The binder covered a largely helical surface of restriction endonuclease subunit S from the Terrabacteria group, where aliphatic and aromatic side chains lie among polar and charged ones. It was a 63-residue minibinder that met this surface with its third and fourth helices.

Target sequence: MVTLDRLTLLISRGIAPKYDDDSTQIVLNQKCIRDHYIDTLQARRHKPKVINEKWLQYGDLLINSTGEGTLGRAAQVWFVPENMTVDSHVTIIRPQNQLLLFYIGLWGISHEREIEALHTGSTGQTELPRDRVKAMELRLPDNDTLTRFNDVIAPMVSAIVVNQQENARLASVRDALLPKLMSGEIDVSEIDI

Starting binder sequence: MSISEEIREIIEEILSSDDIRESKNDAFQKIKQFYQENVMNGDPNDIQEIAFAFMEVLFEFLI

A model of the two together, with the target as the first chain:
């Protein structure tokens, strides 16, 4: 058993953004993280500032860290983020290296209840303390075992990413068509979803 | 029976075979091969649920 802190390069809350819809810089909030999925379409844009280590990277594990009902929701960044960070309602957990990348990500996804249980405060003011997250303990398999685990997991992650992209595409098509269906502009018999 | 329970049974059967009892590394390769041969080409609507179920069970057997 080792602490999460020893297996990670970063455990930190995101930024306090100044929203700017004309910016190219993206900030994810807690609404973006649900069902182990990171929905970048829900993201807002923010006024540029020095971000440094808080720029998201492939493999970052994101944990919702405030809000009753959302605290503890986990997803791993399974895409190459561009100009993207999280706000202060989200904790960035960065695996120490590529060998630990999927292990830490799947650990977070599999331990949402245990992570939620670390919260402090009352209803409406609940938060996830960074020091409690850093002190969480997990097994550390040997390097050969982790290497073989990654070899098995990689195609499964790939399949999930492809599926999530297709689901997002279908939802976008449905949402573009729904107002027209409700107004009678398009006949439902002509739509094959 | 849930998809997770079905996947767990398949993995447990693979892990209990005579071919694999001596090496966890051989078990991982057999499970990967089973997934690639029988699951990846399945119904797109089920792929995510099946993949998460495999990953969850594999994570539990990661020793």
């Amino acid at each position: 058993m080792v602490t999460l802190d020893r297996l990670t390069l970063l455990i930190s809350r995101g930024i306090a953004p100044k929203y700017d819809d004309d910016s190219t810089q993206i900030v994810l909030n807690q609404k973006c993280i649900r069902d182990h999925y990171i929905d970048t379409l829900q993201a807002r844009r923010h006024k540029p500032k020095v971000i440094n280590e808080k720029w998201l990277q492939y493999g970052d594990l994101l944990i919702n860290s405030t809000g009753e009902g959302t605290l503890g929701r986990a997803a791993q960044v399974w895409f190459v983020p561009e100009n993207m960070t999280v706000d202060s309602h989200v904790t960035i957990i960065r695996p120490q290296n590529q060998l630990l990348l999927f292990y830490i990500g799947l650990w977070g996804i599999s331990h949402e209840r245990e992570i939620e249980a670390l919260h402090t405060g009352s209803t409406g003011q609940t938060e996830l303390p960074r020091d409690r997250v850093k002190a969480m303990e997990l097994r550390l398999p040997d390097n050969d075992t982790l290497t073989r685990f990654n070899d098995v997991i990689a195609p499964m992650v790939s399949a999930i990413v492809v599926n999530q992209q297709e689901n997002a595409r279908l939802a976008s098509v449905r949402d573009a068509l729904l107002p027209k269906l409700m107004s009678g502009e398009i006949d439902v018999s002509e739509i094959d979803i | 029976m849930s998809i997770s329970e079905e996947i767990r049974e398949i993995i447990e059967e693979i892990l209990s075979s005579d071919d694999i009892r001596e090496s966890k590394n051989d078990a991982f390769q057999k499970i990967k091969q089973f997934y690639q041969e029988n699951v990846m080409n399945g119904d797109p609507n089920d792929i995510q649920e099946i993949a998460f179920a495999f990953m969850e069970v594999l994570f539990e057997f990661l020793i």

All structures and effects below were predicted by a structural model, so they are plausible but have not been checked by experiment. Each variant was made from and compared with the reference, meaning the best design up to that point.

## Variant 1: L62F

The L62F substitution in helix 4 left the modelled interaction about as strong as before, and the starting design remained the reference. Leucine had rested against the target's Tyr103, Pro141 and Phe149, whereas phenylalanine only grazed Thr145. Binder Met55 also lost target Ile160. These losses did not explain the neutral result.

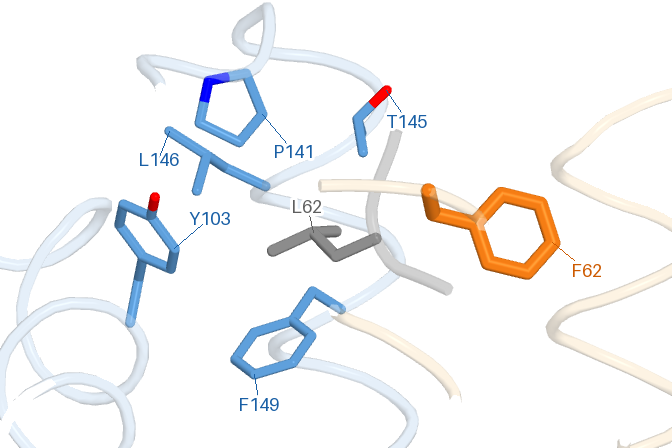
L62F with target Tyr103, Pro141, Thr145 and Phe149, showing the old side chain in gray, the new one in orange and target residues in blue. The close-ups each come from a single predicted structure, whose polar contacts are dashed; the text goes by what most predictions agree on, which may be fewer bonds.

## Variant 2: E56L

E56L, also in helix 4, brought a predicted gain and became the reference. Glutamate had no consistent partner, while leucine brushed the target's Leu106, Ile109 and Ser110, although binder Met55 lost target Ile160. With such light new contacts, the benefit may have come partly from removing a charge beside a nonpolar patch.

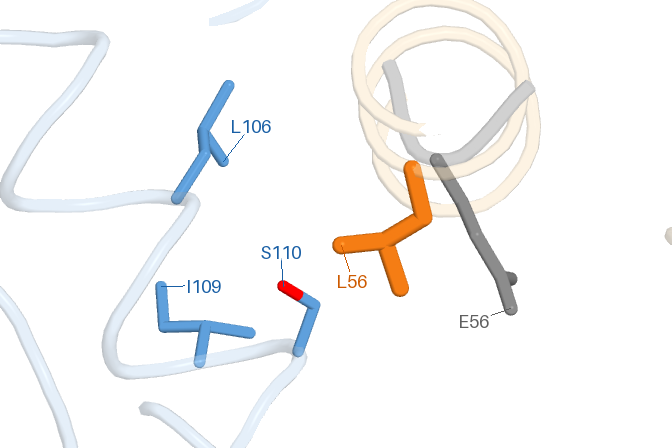
E56L with target Leu106, Ile109 and Ser110.

## Variant 3: K32S

With K32S in helix 3, predicted binding was essentially unchanged, so lysine stayed. Serine kept the contact with target Val152 but gave up the salt bridge to Asp151, and binder Ile63 came away from target Tyr103. The bridge probably contributed little overall, as is common when water competes for both charges.

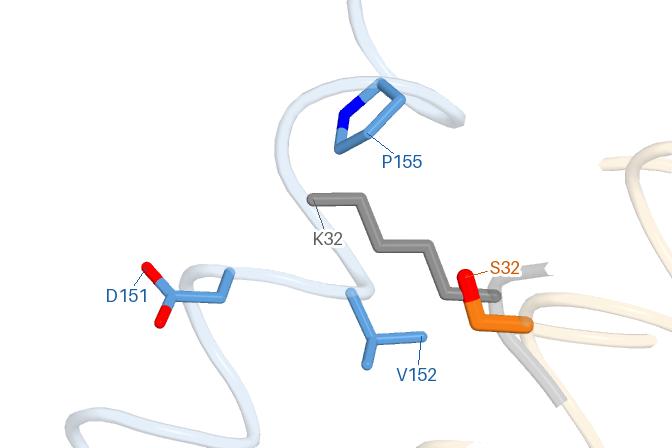
K32S with target Asp151, Val152 and Pro155.

## Variant 4: A51V

The modelled interaction got weaker with A51V in helix 4, which was dropped. Valine touched the same target residues as alanine, Met156 and Ile160, but other contacts shifted. Binder Phe28 and Met55 gained partners, while Lys32, Ile47 and Leu58 lost their packing against target Val152, Ala159 and Met156, respectively. The branched side chain may have disturbed a close fit between the helices.

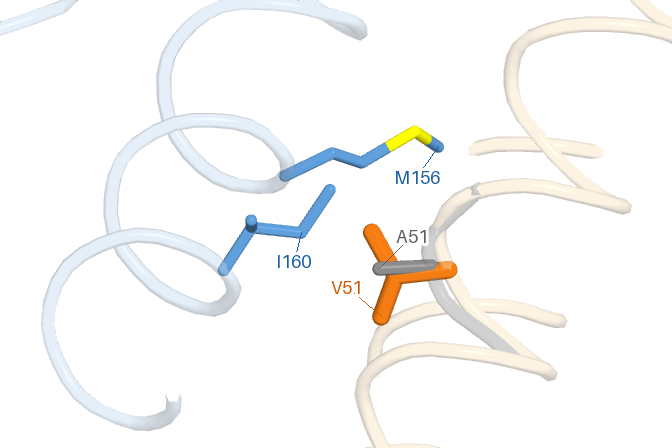
A51V with target Met156 and Ile160.

## Variant 5: L58F

L58F in helix 4 gave a predicted loss and was not kept. The ring reached the target's Phe149, Val152 and Ile153 but abandoned Met156, leucine's partner. Elsewhere, binder Phe28 and Met55 gained contacts and Phe59 lost target His111. Leucine's fit against Met156 may have been worth more than the ring's wider reach.

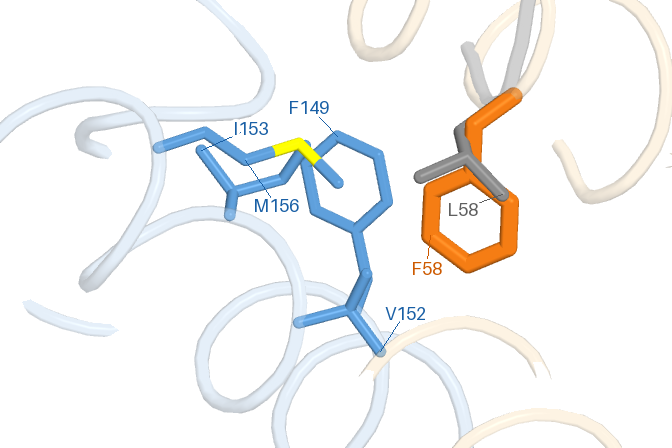
L58F with target Phe149, Val152, Ile153 and Met156.

## Variant 6: Y35W

Y35W in helix 3 made the modelled interaction stronger and was carried forward alongside E56L. Tyrosine had lain against target Met156, and tryptophan extended that coverage to Ala159. The larger ring plausibly buried more nonpolar surface, outweighing the loss of binder Asn25's hydrogen bond to target Arg148 and binder Ile47's contact with Ala159.

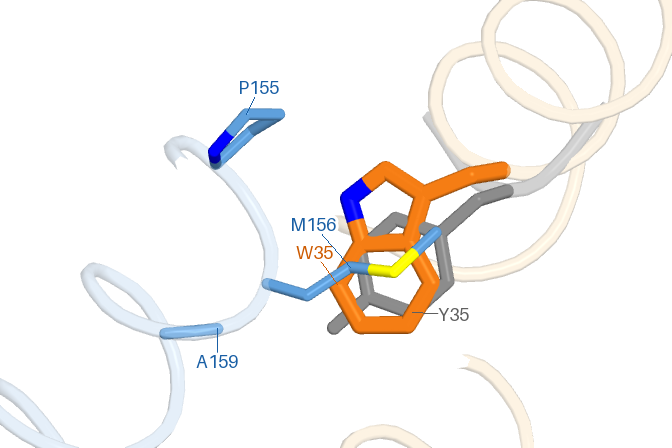
Y35W with target Pro155, Met156 and Ala159.

## Variant 7: L62N

A large predicted loss followed L62N, and leucine was retained. The variant could not be placed reliably on the target, so its contacts were unknown. A polar amide was presumably a poor replacement for leucine among the rings of target Tyr103, Pro141 and Phe149. Since phenylalanine had been tolerated, hydrophobic character seemed to matter more than exact shape.

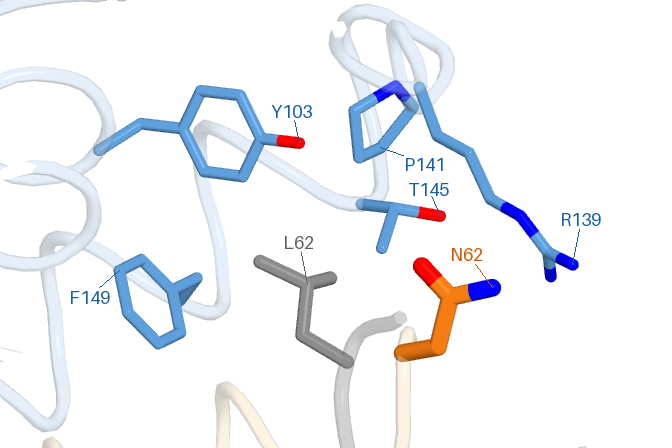
L62N, laid onto the earlier design's pose, with target Tyr103, Pro141 and Phe149.

## Variant 8: A51G

A51G weakened the modelled interaction and was set aside. Alanine's methyl group had nestled against target Met156 and Ile160, but glycine hardly reached even Ile160. Contacts gained by binder Asn25, Met40 and Ile47 did not compensate. Glycine probably left a gap, and its flexibility may also have destabilized helix 4.

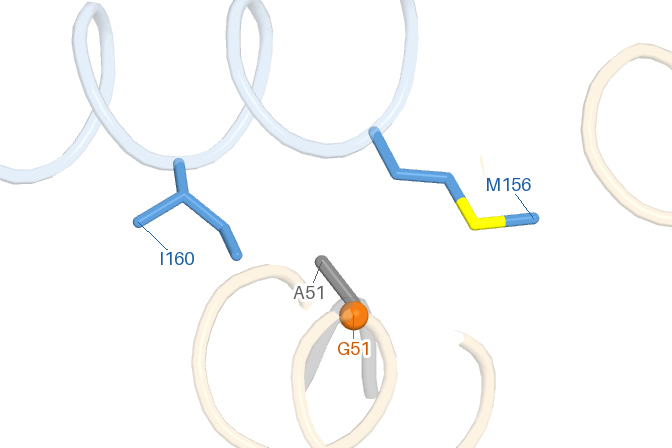
A51G with target Met156 and Ile160.

## Variant 9: I47M

The I47M substitution in helix 4 produced a predicted loss, leaving the reference unchanged. Isoleucine had leaned on target Asn163, whereas methionine met Ala159. Binder Leu62 picked up target Thr145, but binder Ala51 lost target Met156. The longer, more flexible side chain may have seated this part of the helix less well.

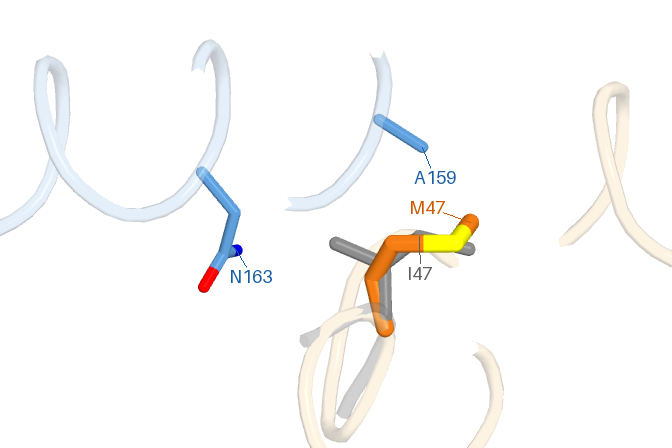
I47M with target Ala159 and Asn163.

## Variant 10: A51L

The modelled interaction became much weaker with A51L, which was discarded. No dependable binding arrangement emerged. Leucine was probably too bulky for the space alanine occupied against target Met156 and Ile160. Together with valine and glycine, it suggested a site sized for a methyl group.

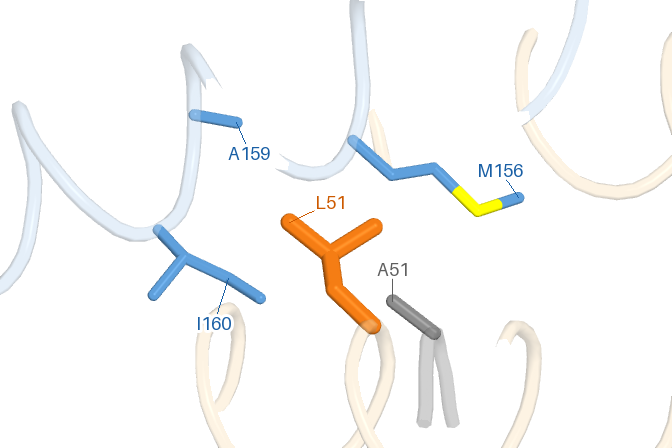
A51L with target Met156, Ala159 and Ile160.

## Variant 11: F28V

F28V in helix 3 caused a large predicted loss and went no further. The phenyl ring had spanned target Arg148, Phe149 and Val152, and with valine the binder's position became uncertain. A short, branched side chain likely could not cover the same surface, though there were no trustworthy new contacts to confirm this.

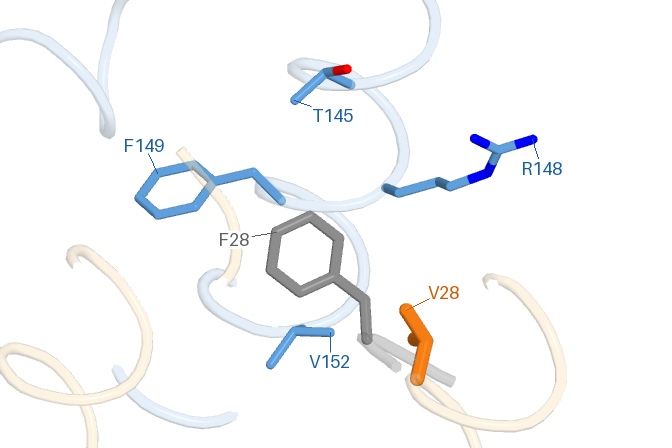
F28V with target Thr145, Arg148, Phe149 and Val152.

## Variant 12: Q48A

Predicted binding weakened with Q48A in helix 4, so glutamine stayed. Alanine still touched target Ile160 and added Asn163, which binder Ile47 lost, while binder Asn25 regained its hydrogen bond to target Arg148. These exchanges offered no clear explanation, although alanine may have covered Ile160 less fully.

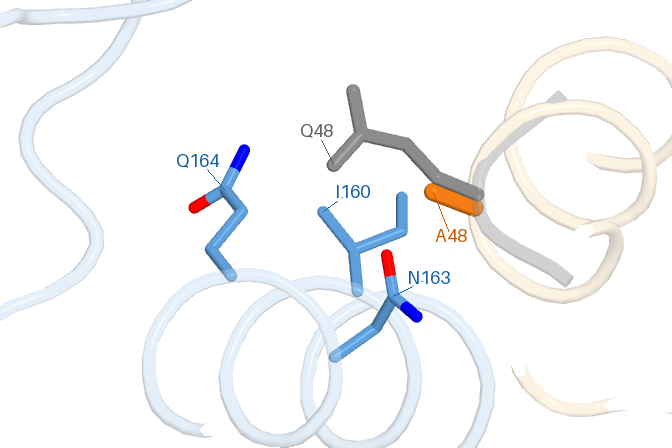
Q48A with target Ile160, Asn163 and Gln164.

## Variant 13: I63Q

I63Q, at the binder's C-terminus, gave a predicted gain and joined E56L and Y35W in the reference. Isoleucine had rested on target Tyr103, with its backbone hydrogen-bonded to Arg139. Glutamine instead made a hydrogen bond to Tyr103, and binder Met40 and Ile47 both gained contact with target Ala159. A polar side chain may have better suited a chain end likely to be exposed to water.

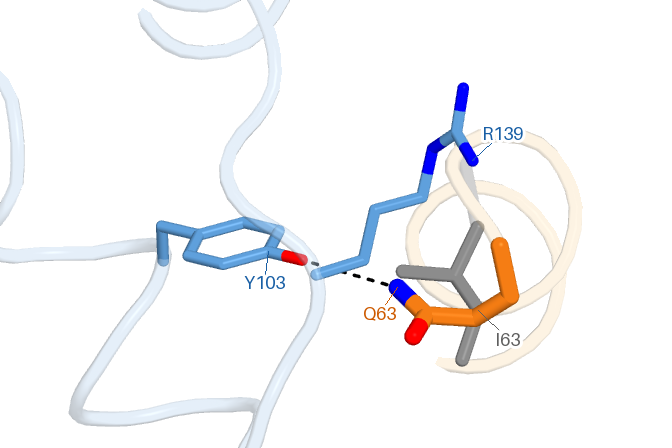
I63Q with target Tyr103 and Arg139.

## Variant 14: E37K

Reversing a charge in helix 3 with E37K made no appreciable difference to the modelled interaction, and the substitution was not adopted. Neither glutamate nor lysine had a lasting contact with the target, which probably explained the indifference.

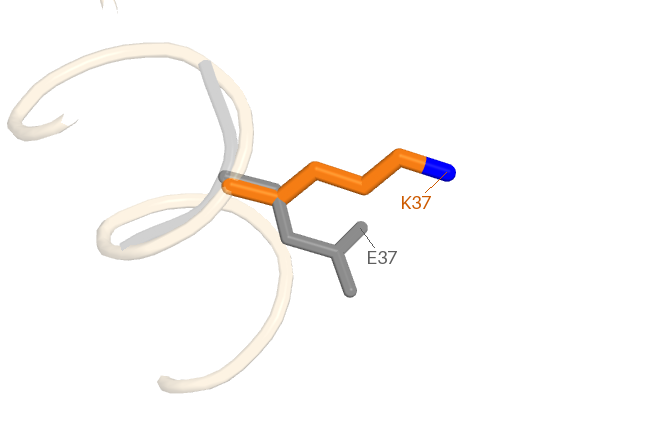
E37K, with no target residue close enough to be drawn.

## Variant 15: Q48T

The modelled interaction held steady with Q48T, and the reference kept glutamine. Threonine preserved the packing against target Ile160 and added a hydrogen bond to Asn163. That bond may merely have repaid the cost of taking its polar groups out of water.

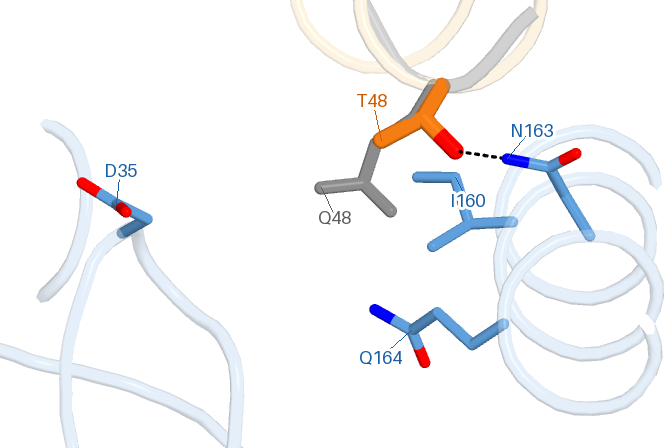
Q48T with target Asp35, Ile160, Asn163 and Gln164.

## Variant 16: F52H

F52H in helix 4 led to a predicted loss and was rejected. Phenylalanine had fitted among the target's His36, Trp78, Ile109 and Ile160, of which histidine retained only Ile160. Binder Leu58 gained target Ile153, while binder Met40 lost target Ala159. The smaller, more polar ring appeared to fill this mostly hydrophobic site poorly.

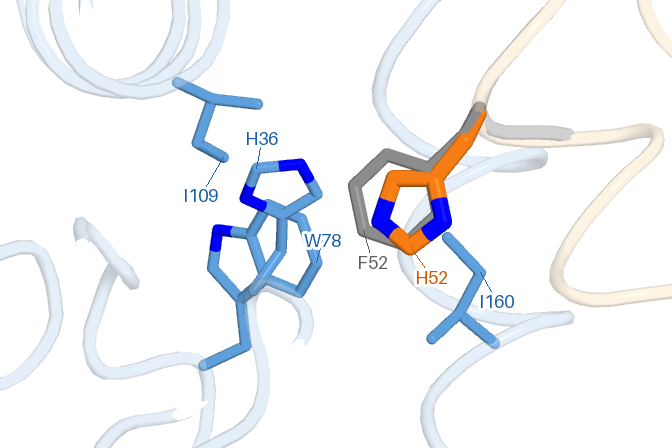
F52H with target His36, Trp78, Ile109 and Ile160.

## Variant 17: N25T

N25T in helix 3 was about neutral for predicted binding and was not carried forward. Asparagine had both touched and hydrogen-bonded to target Arg148, while threonine found no regular partner. The bond had come and gone in earlier variants and seemed dispensable.

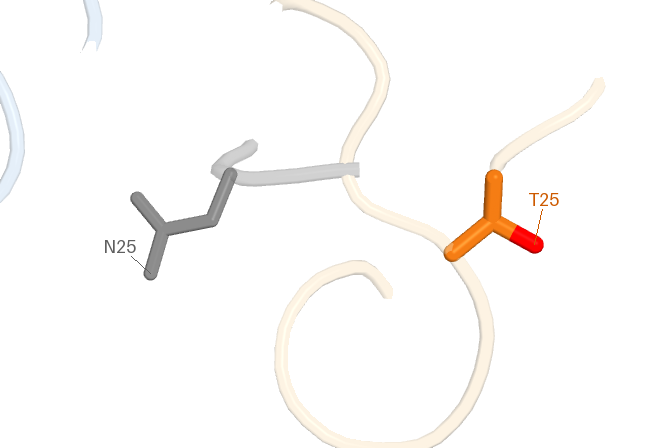
N25T, with the old binder laid onto the new pose and no target residue close enough to be drawn.

## The resulting design

The best design combined Y35W, E56L and I63Q, and its modelled interaction was much stronger than that of the starting binder, with a confidently predicted interface.

Final binder sequence: MSISEEIREIIEEILSSDDIRESKNDAFQKIKQFWQENVMNGDPNDIQEIAFAFMLVLFEFLQ

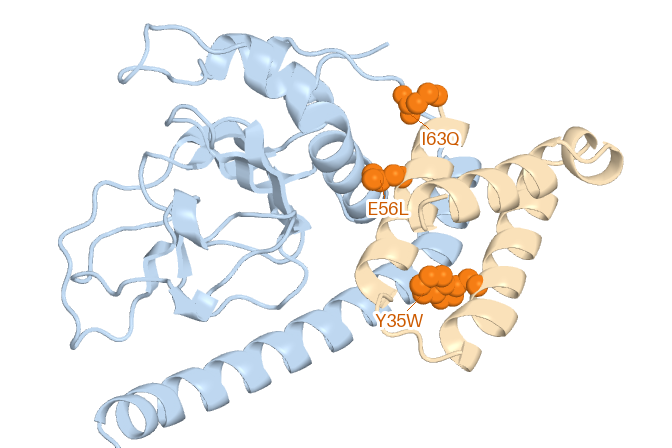
The whole final complex, with the target in pale blue, the binder in pale orange and side chains that differ from the start as orange spheres.

## What the target wanted from a binder

The predictions favored a closely fitted hydrophobic face. On helix 3, that meant large aromatics: Phe28 against target Arg148, Phe149 and Val152, and Trp35 over target Met156 and Ala159. On helix 4, it meant Phe52 among target His36, Trp78, Ile109 and Ile160, a hydrophobic residue at 62, and alanine at 51, facing target Met156 and Ile160. Isoleucine was preferred to methionine at 47, leucine to glutamate at 56, and leucine to phenylalanine at 58. Binder Phe54, Met55 and Phe59 also lined the interface but were never varied.

Polar contacts were less consistently rewarded. Glutamine was favored at binder position 63, bonded to target Tyr103, and either glutamine or threonine served at 48, while the substitutions tried at 25, 32 and 37 mattered little. The predictions argued against shrinking position 48 to alanine, placing histidine at 52, or making 51 smaller or larger. They weighed most heavily against leucine at 51, a short side chain in place of the ring at 28, and a polar amide at 62.